# Fitting a nanobody to ribosomal protein eS24

How does a nanobody grip a surface where charged and greasy side chains lie side by side? Burying a nonpolar group pays, but burying a charge or a backbone carbonyl without a partner is costly. That is the problem posed by our site, a patch of helix, loop and strand on small ribosomal subunit protein eS24 from Candidatus Bathyarchaeota.

Here is the target: MKITVISTKDNPLLGRREIDFEIQHPSTPRRVDVRKEMAAQMGVDVEKVYIVKLETKTGSHRTLGRAHIYDTVERALLVEREHIVERNKLPEEEEG

And here is the starting nanobody: EVQLVESGGGLVQAGGSLRLSCVASGIISPNDPMAWYRQPPGNERDWVATINDRSTYYADSVKGRFTVSRDNAKNTLYLQMNSLEPEDTATYYCWDKKNNIWGQGTLVTVSS

This is the structural model for those sequences.
């Protein structure tokens, strides 16, 4: 998959960077794969990255998304909405 | 304010090598992730490689051929590009994650 950053916005009150991005893909990307790719591109631990929105345009190979990248994992778990944290769980985190 | 200037682009034949440089005009922390992106003609900007204080990361399309590095004493980010292919033709940009600053780009053209 190919992630293109459209814009970035720093939110120092919440200790995060908010990123709007686009994905070109042959098939709809999985949230966990987008999370890992964004973490690699930003040079940060995956546990600091939260994919909050993914919308695939009908009839296209394009998905629009938004990510929150936190300064620390502690900040992420304190600030990010619980259902977003749950939707971003890696498979190994679920099984312990 | 930090400014980034890329250099080292040019025309090269397929199979060749180039080394790109990105010089920062301000202090860049070794802990700040820095990255290379590229924009092929008529296309969107694609991620190439990222370096932070611990690791390097590469797009699948360049893994094994490109190496990102930096010299903190010179405030410079490098991209060593080997085994270049025509598909690597693009304007290459450096990016400073912490300050969210882009350079103006350097053009790389790979001919067959």
């Amino acid at each position: 998959m190919k992630i293109t950053v459209i814009s970035t916005k720093d939110n120092p009150l919440l200790g995060r960077r908010e990123i709007d991005f686009e994905i070109q893909h042959p098939s709809t990307p999985r949230r966990v794969d987008v999370r890992k790719e964004m973490a690699a591109q930003m040079g940060v631990d995956v546990e600091k990255v939260y994919i909050v929105k993914l919308e695939t345009k009908t009839g296209s190979h394009r998905t629009l998304g938004r990510a929150h990248i936190y300064d620390t994992v502690e900040r992420a778990l304190l600030v990010e909405r619980e259902h977003i944290v749950e939707r971003n769980k890696l498979p190994e985190e679920e099984e312990g | 304010e930090v400014q980034l200037v890329e250099s080292g682009g040019g025309l090269v034949q397929a199979g060749g090598s180039l080394r790109l440089s990105c010089v920062a005009s301000g202090i860049i922390s070794p802990n700040d992730p820095m990255a290379w992106y590229r924009q092929p003609p008529g296309n969107e900007r694609d991620w190439v490689a990222t370096i932070n204080d611990r690791s390097t990361y590469y797009a699948d399309s360049v893994k094994g051929r490109f190496t990102v590095s930096r010299d903190n004493a010179k405030n410079t980010l490098y991209l060593q590009m080997n085994s270049l292919e025509p598909e690597d033709t693009a304007t290459y940009y450096c990016w400073d994650k912490k300050n969210n600053i882009w350079g103006q780009g350097t053009l790389v053209t790979v001919s067959s």

Every complex we discuss is a model, and every binding outcome is a prediction drawn from such models. Residues are numbered sequentially along each chain, without an antibody numbering scheme. Mutations are always in the binder, and each variant is built on the running best and compared with it. We begin with a design that has no reliable placement on the target.

## 1. A35I, N52Q, K98T

With one mutation in each CDR, this variant ranks worse. Neither it nor the starting design docks convincingly, so we have no contacts to explain the difference. We keep the starting sequence.

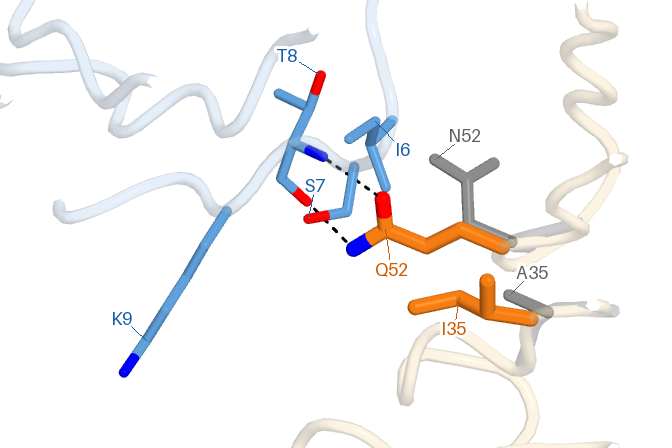
N52Q and A35I near target I6, S7, T8 and K9, with the old binder laid onto the new pose; old side chains are gray, new ones orange and target residues blue. In every panel, a dashed line is a polar contact in that particular model; some don't hold up in repeat predictions, and the text doesn't count them.

## 2. M34L, K97I

This pair is expected to help greatly, and becomes the running best. A credible complex appears. In CDR3, I97 rests against target M42, and its backbone hydrogen-bonds to target R17. Plausibly, a nonpolar side chain suits a spot where lysine would face both a greasy methionine and another positive charge. L34, in CDR1, makes no lasting contact, though it could contribute from within the fold.

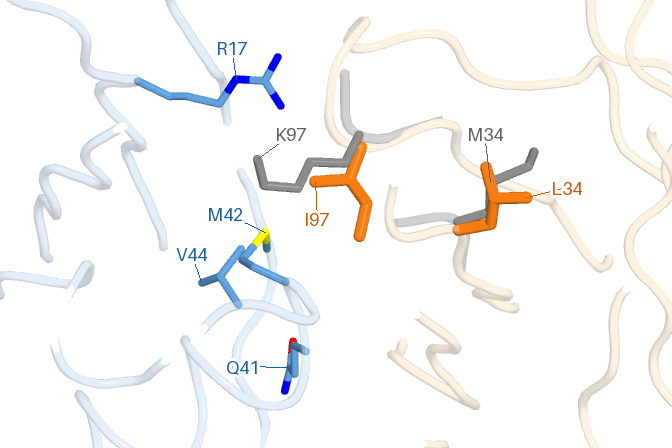
K97I and M34L with target R17, Q41, M42 and V44.

## 3. T50R, I97Q

These mutations are predicted to be severely damaging, and the binding mode dissolves. T50, in CDR2, had nestled against target Q41 and hydrogen-bonded to its backbone. Arginine may be too long for that space, while glutamine at 97 offers target M42 a polar neighbor.

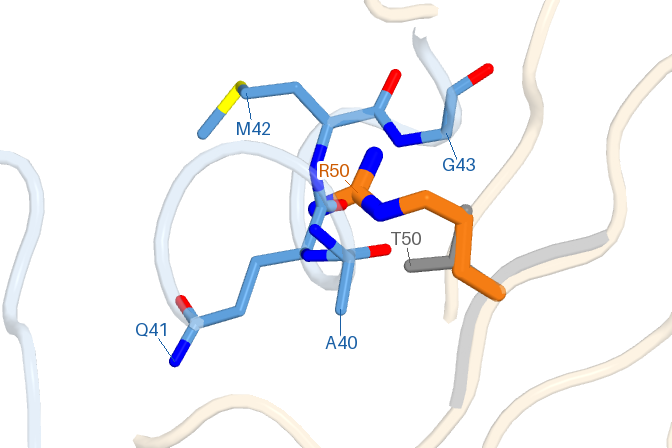
T50R laid onto the earlier pose, beside target A40, Q41, M42 and G43.

## 4. P33W, N52T, Y57L

The variant ranks far worse, with no dependable docking. Binder P33 had touched target G43, N52 had bonded to that glycine's backbone, and Y57 had leaned on target A40. Such small target residues allow a close approach, which a bulky tryptophan might obstruct.

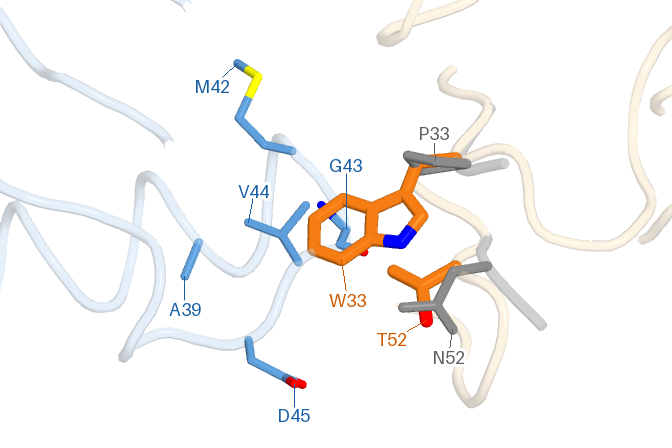
P33W and N52T laid onto the earlier pose, near target M42, G43, V44 and D45.

## 5. T50F, W95L, N100Y

Together, these are expected to hurt badly. The model no longer settles on a complex. Phenylalanine cannot make T50's hydrogen bond to target Q41, leucine offers target M42 less surface than W95 did, and tyrosine replaces the asparagine that bonded to target T8. Any of these could matter.

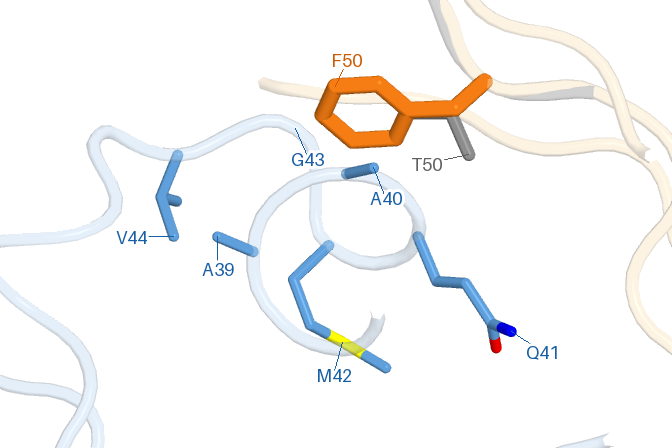
T50F laid onto the earlier pose, near target A40, Q41, M42 and G43.

## 6. S55K, I97Y, N99R

This combination ranks better, and we carry it forward. Y97 keeps the backbone bond and the contact with target M42, and now also lies against target R17 and V44. An aromatic ring suits both nonpolar neighbors and arginine's flat, charged end. K55 stays clear of the target, R99 only grazes R17 as N99 did, and binder W47 loses touch with target A40. Tyrosine is the likeliest contributor, although it is not tested alone.

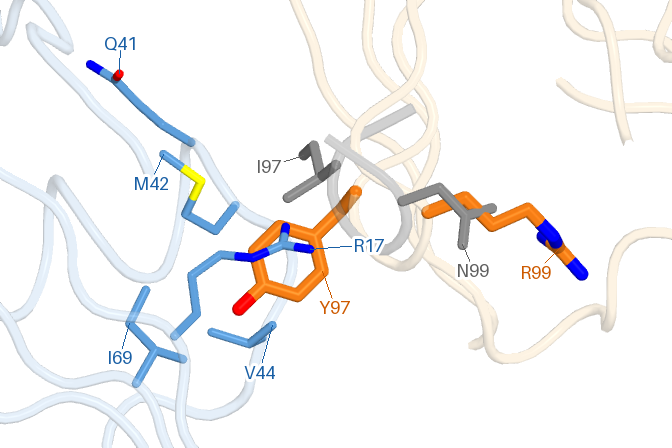
I97Y and N99R with target R17, Q41, M42, V44 and I69.

## 7. S29A, N31S, D32N

These CDR1 mutations are predicted to be advantageous, giving us a new running best. None of the positions holds a stable contact, before or after. Elsewhere, however, binder P33 gains contact with target M42, and binder Y57 with target G43. Perhaps the altered loop seats the nanobody more snugly.

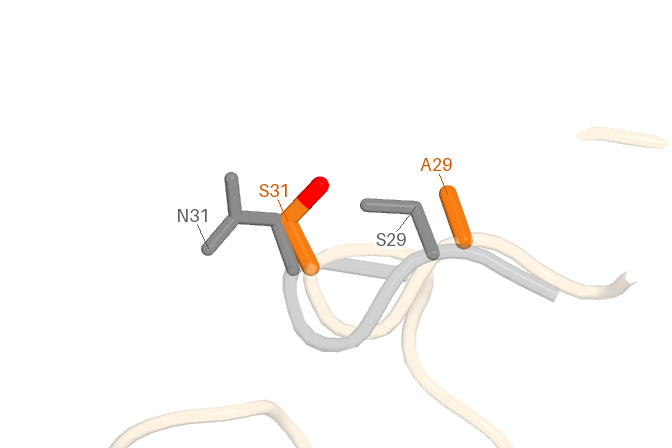
S29A and N31S, with no target residue close enough to be drawn.

## 8. P33A, Y57M, Y97H

Here the ranking is far worse, and the placement becomes uncertain. Each mutation removes or shrinks a ring: P33 over target M42 and G43, Y57 over A40 and G43, and Y97 among R17, M42 and V44. Less nonpolar coverage is a reasonable explanation.

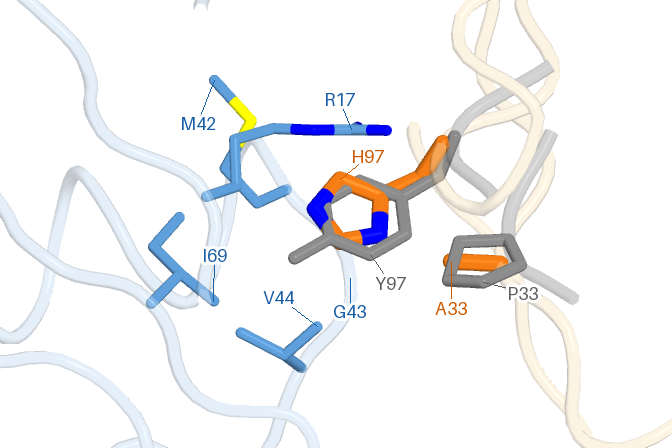
Y97H and P33A with target R17, M42, G43, V44 and I69.

## 9. N52S, Y97H, R99Y

The prediction is that these hurt substantially, although a complex persists. S52 still bonds to the backbone of target G43, and position 99 stays off the surface. H97 keeps its backbone bond and touches target M42, but no longer lies against R17 or V44, suggesting that the smaller, more polar ring underfills the site. Binder W47 regains target A40, while binder E44 loses its bond to target T4 and T50 loosens against target Q41.

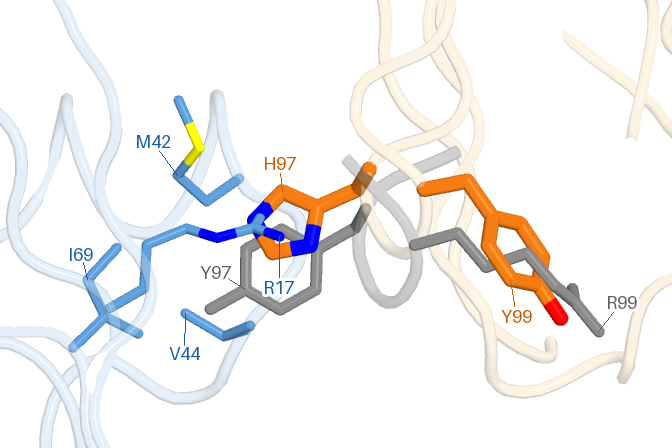
Y97H and R99Y with target R17, M42, V44 and I69.

## 10. P33Y, Y57M, N100W

This set ranks far worse and leaves no trustworthy complex. Large aromatics replace P33, beside target M42 and G43, and N100, beside target T8. They may crowd the interface, while methionine gives up Y57's flat face against target A40 and G43.

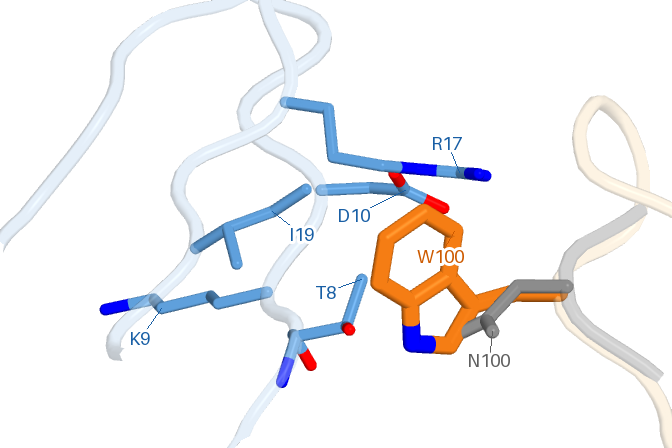
N100W laid onto the earlier pose, near target T8, D10, R17 and I19.

## 11. P33W, N52Y, R54D

Heavy damage is predicted, and the docking is lost. Binder R54 had formed a salt bridge with target D45, so aspartate would turn attraction into repulsion. The other mutations bring large rings to target G43, where compact P33 and hydrogen-bonding N52 had fitted.

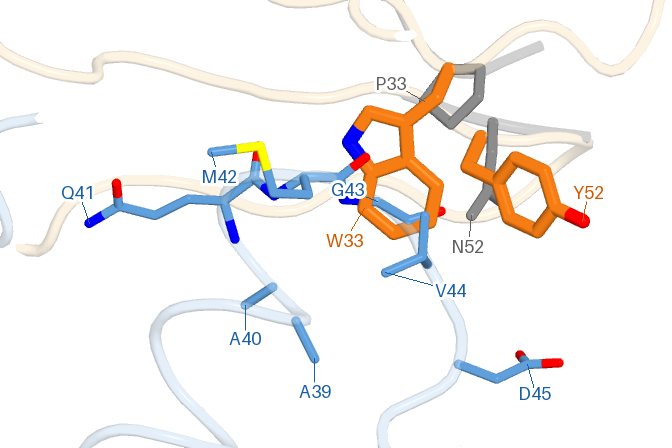
P33W and N52Y laid onto the earlier pose, near target M42, G43, V44 and D45.

## 12. P33K, Y97R

We expect this pair to hurt severely, and no clear binding mode survives. Both original residues touched target M42. Their replacements would bring charge to that nonpolar patch, with R97 also facing the like charge of target R17.

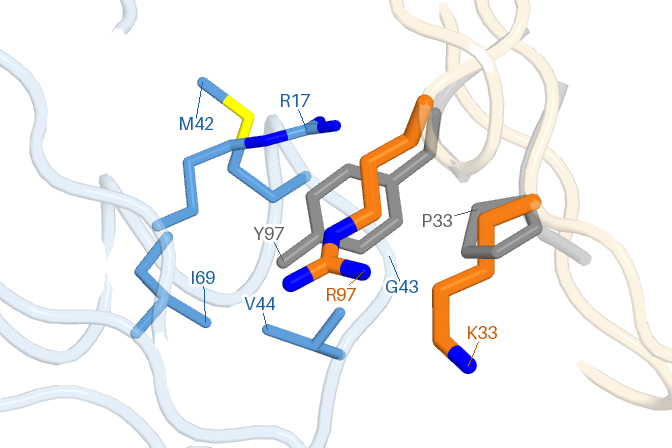
Y97R and P33K laid onto the earlier pose, with target R17, M42, G43 and V44.

## 13. P33D, N100I

This variant ranks far worse and cannot be placed reliably. Aspartate would probably find no partner for its charge at target M42 and G43, and it lacks proline's rigidity. Isoleucine also removes the polar group beside target T8.

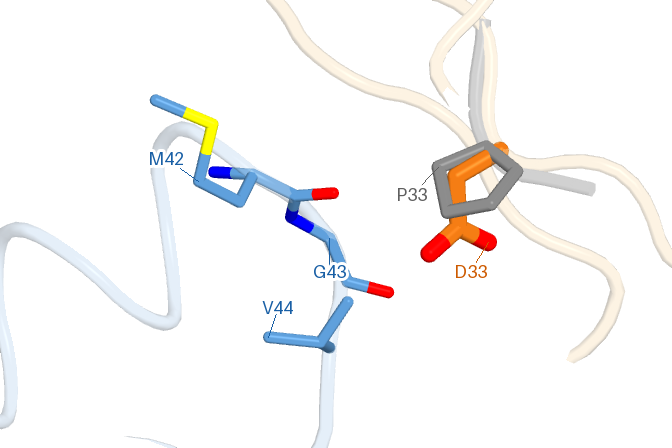
P33D laid onto the earlier pose, with target M42, G43 and V44.

## 14. R54L, K98R, N100D

These mutations are expected to hurt, though the complex holds. R98 retains the backbone bond to target R17, D100 still touches target T8, and binder W47 picks up target A40. The visible loss is the salt bridge to target D45, which L54 cannot make. That is the simplest explanation, but the new charge at 100 may also count.

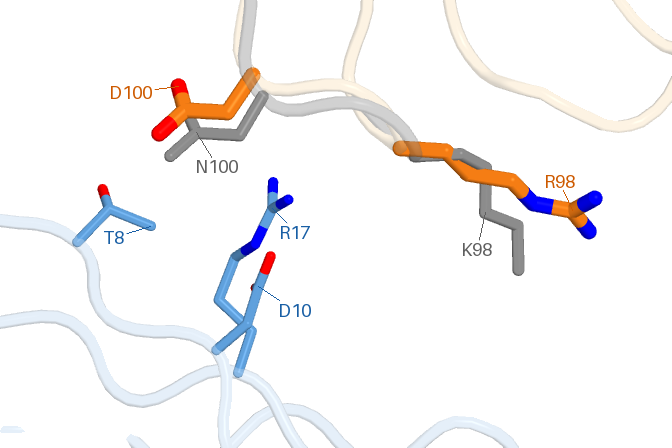
N100D and K98R with target T8, D10 and R17.

## 15. N52S, Y57I, R99H

The result ranks far worse, without a convincing fit. R99 had no lasting contact, and serine at 52 could still reach target G43 in variant 9. Suspicion therefore falls on branched I57, which may cover target A40 and G43 less well than a flat ring.

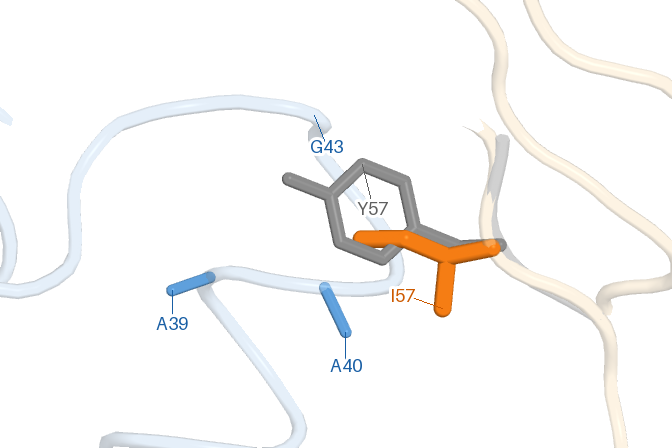
Y57I laid onto the earlier pose, with target A39, A40 and G43.

## 16. A29S, Y97F, K98Y

This trio is predicted to be strongly damaging. Yet F97 keeps tyrosine's contacts and adds target I69, Y98 keeps the backbone bond to target R17, and S29 remains away from the target. Only the bond from binder E44 to target T4 disappears. The contacts do not account for so large a drop.

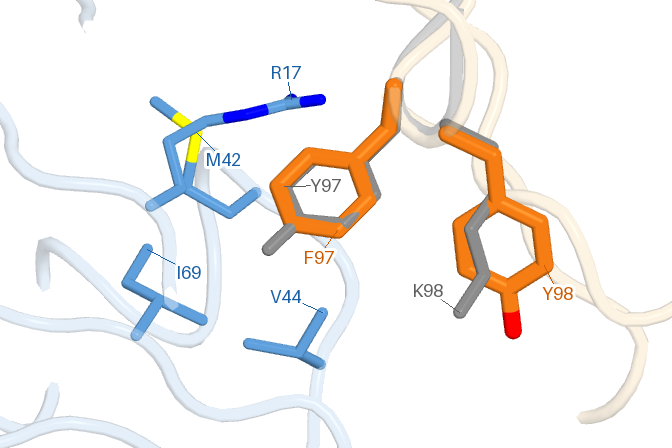
Y97F and K98Y with target R17, M42, V44 and I69.

## 17. R54K, Y57F, Y97L

The variant ranks far worse while staying docked. F57 preserves the contacts with target A40 and G43, but K54, despite its charge, does not sustain the bridge to target D45. L97 keeps its backbone bond and target M42 but no longer covers R17 or V44, and binder P33 slips off M42. New contacts, from binder W47 to target A40 and from binder W95 and N100 to target T8, apparently do not compensate.

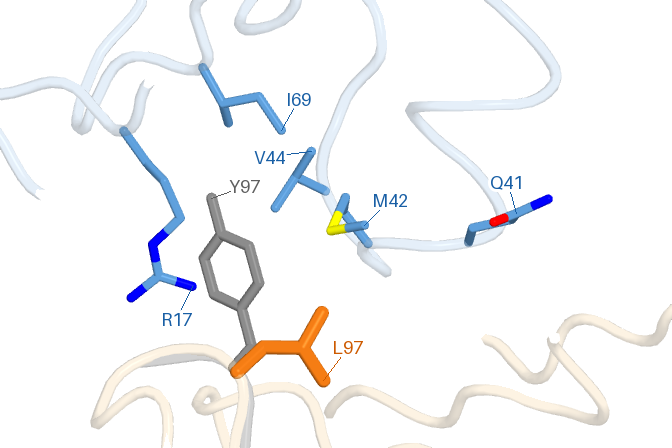
Y97L with target R17, Q41, M42, V44 and I69.

## 18. T50S, Y57M, W95S

These are expected to hurt greatly, and the model finds no secure placement. Serine keeps a hydroxyl at 50 but offers target Q41 less surface. The other mutations strip rings from target A40, G43 and M42, probably leaving the helix end poorly covered.

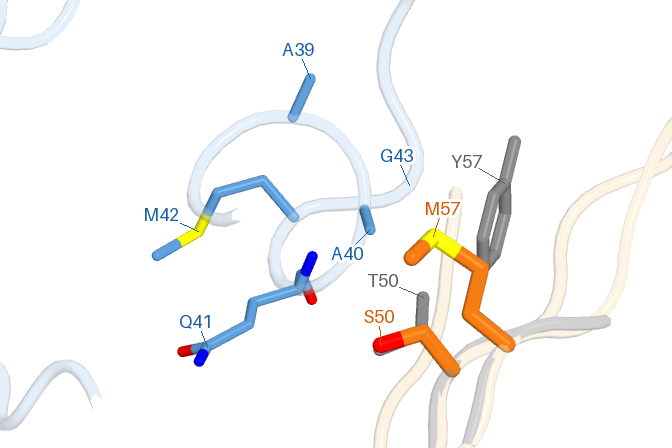
Y57M and T50S laid onto the earlier pose, with target A40, Q41, M42 and G43.

## What this target wants

The overall best is variant 7, carrying S29A, N31S, D32N, M34L, S55K, K97Y and N99R. It ranks far better than the start, and its interface is modeled with confidence.

Its sequence is: EVQLVESGGGLVQAGGSLRLSCVASGIIAPSNPLAWYRQPPGNERDWVATINDRKTYYADSVKGRFTVSRDNAKNTLYLQMNSLEPEDTATYYCWDYKRNIWGQGTLVTVSS

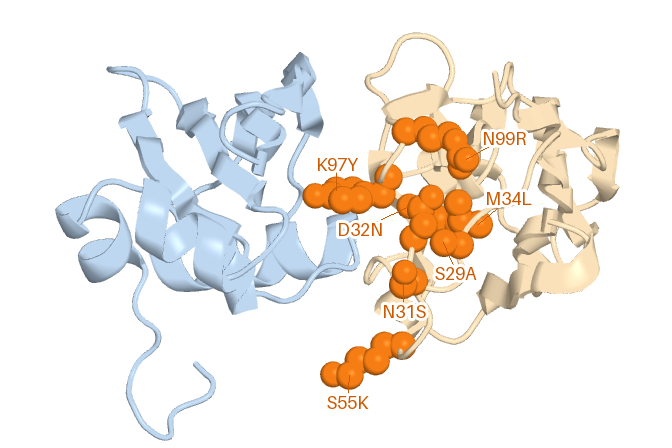
The whole final complex, with the target pale blue, the binder pale orange and side chains that differ from the start as orange spheres.

Because the mutations come in groups, our lessons about single positions are inferences. The predictions favor nonpolar rings around target M42: compact P33, broad W95 and Y97, which also spans target R17 and V44. They favor another ring, Y57, over target A40 and G43. Small polar side chains, T50 and N52, suit the exposed backbone of target Q41 and G43, while the binder's backbone at 97 and 98 bonds to target R17.

At the edges, they favor arginine at 54 for target D45 and a modestly sized N100 beside target T8. The framework takes part too: binder W47 meets target Q41, D46 pairs with target K2, and E44 bonds to target T4, despite lying near the like-charged target E22.

The changes to avoid, on these predictions, are replacing P33, adding bulk at 50 or 52, removing the rings at 57 or 95, giving up R54, and putting a charged or smaller polar side chain at 97.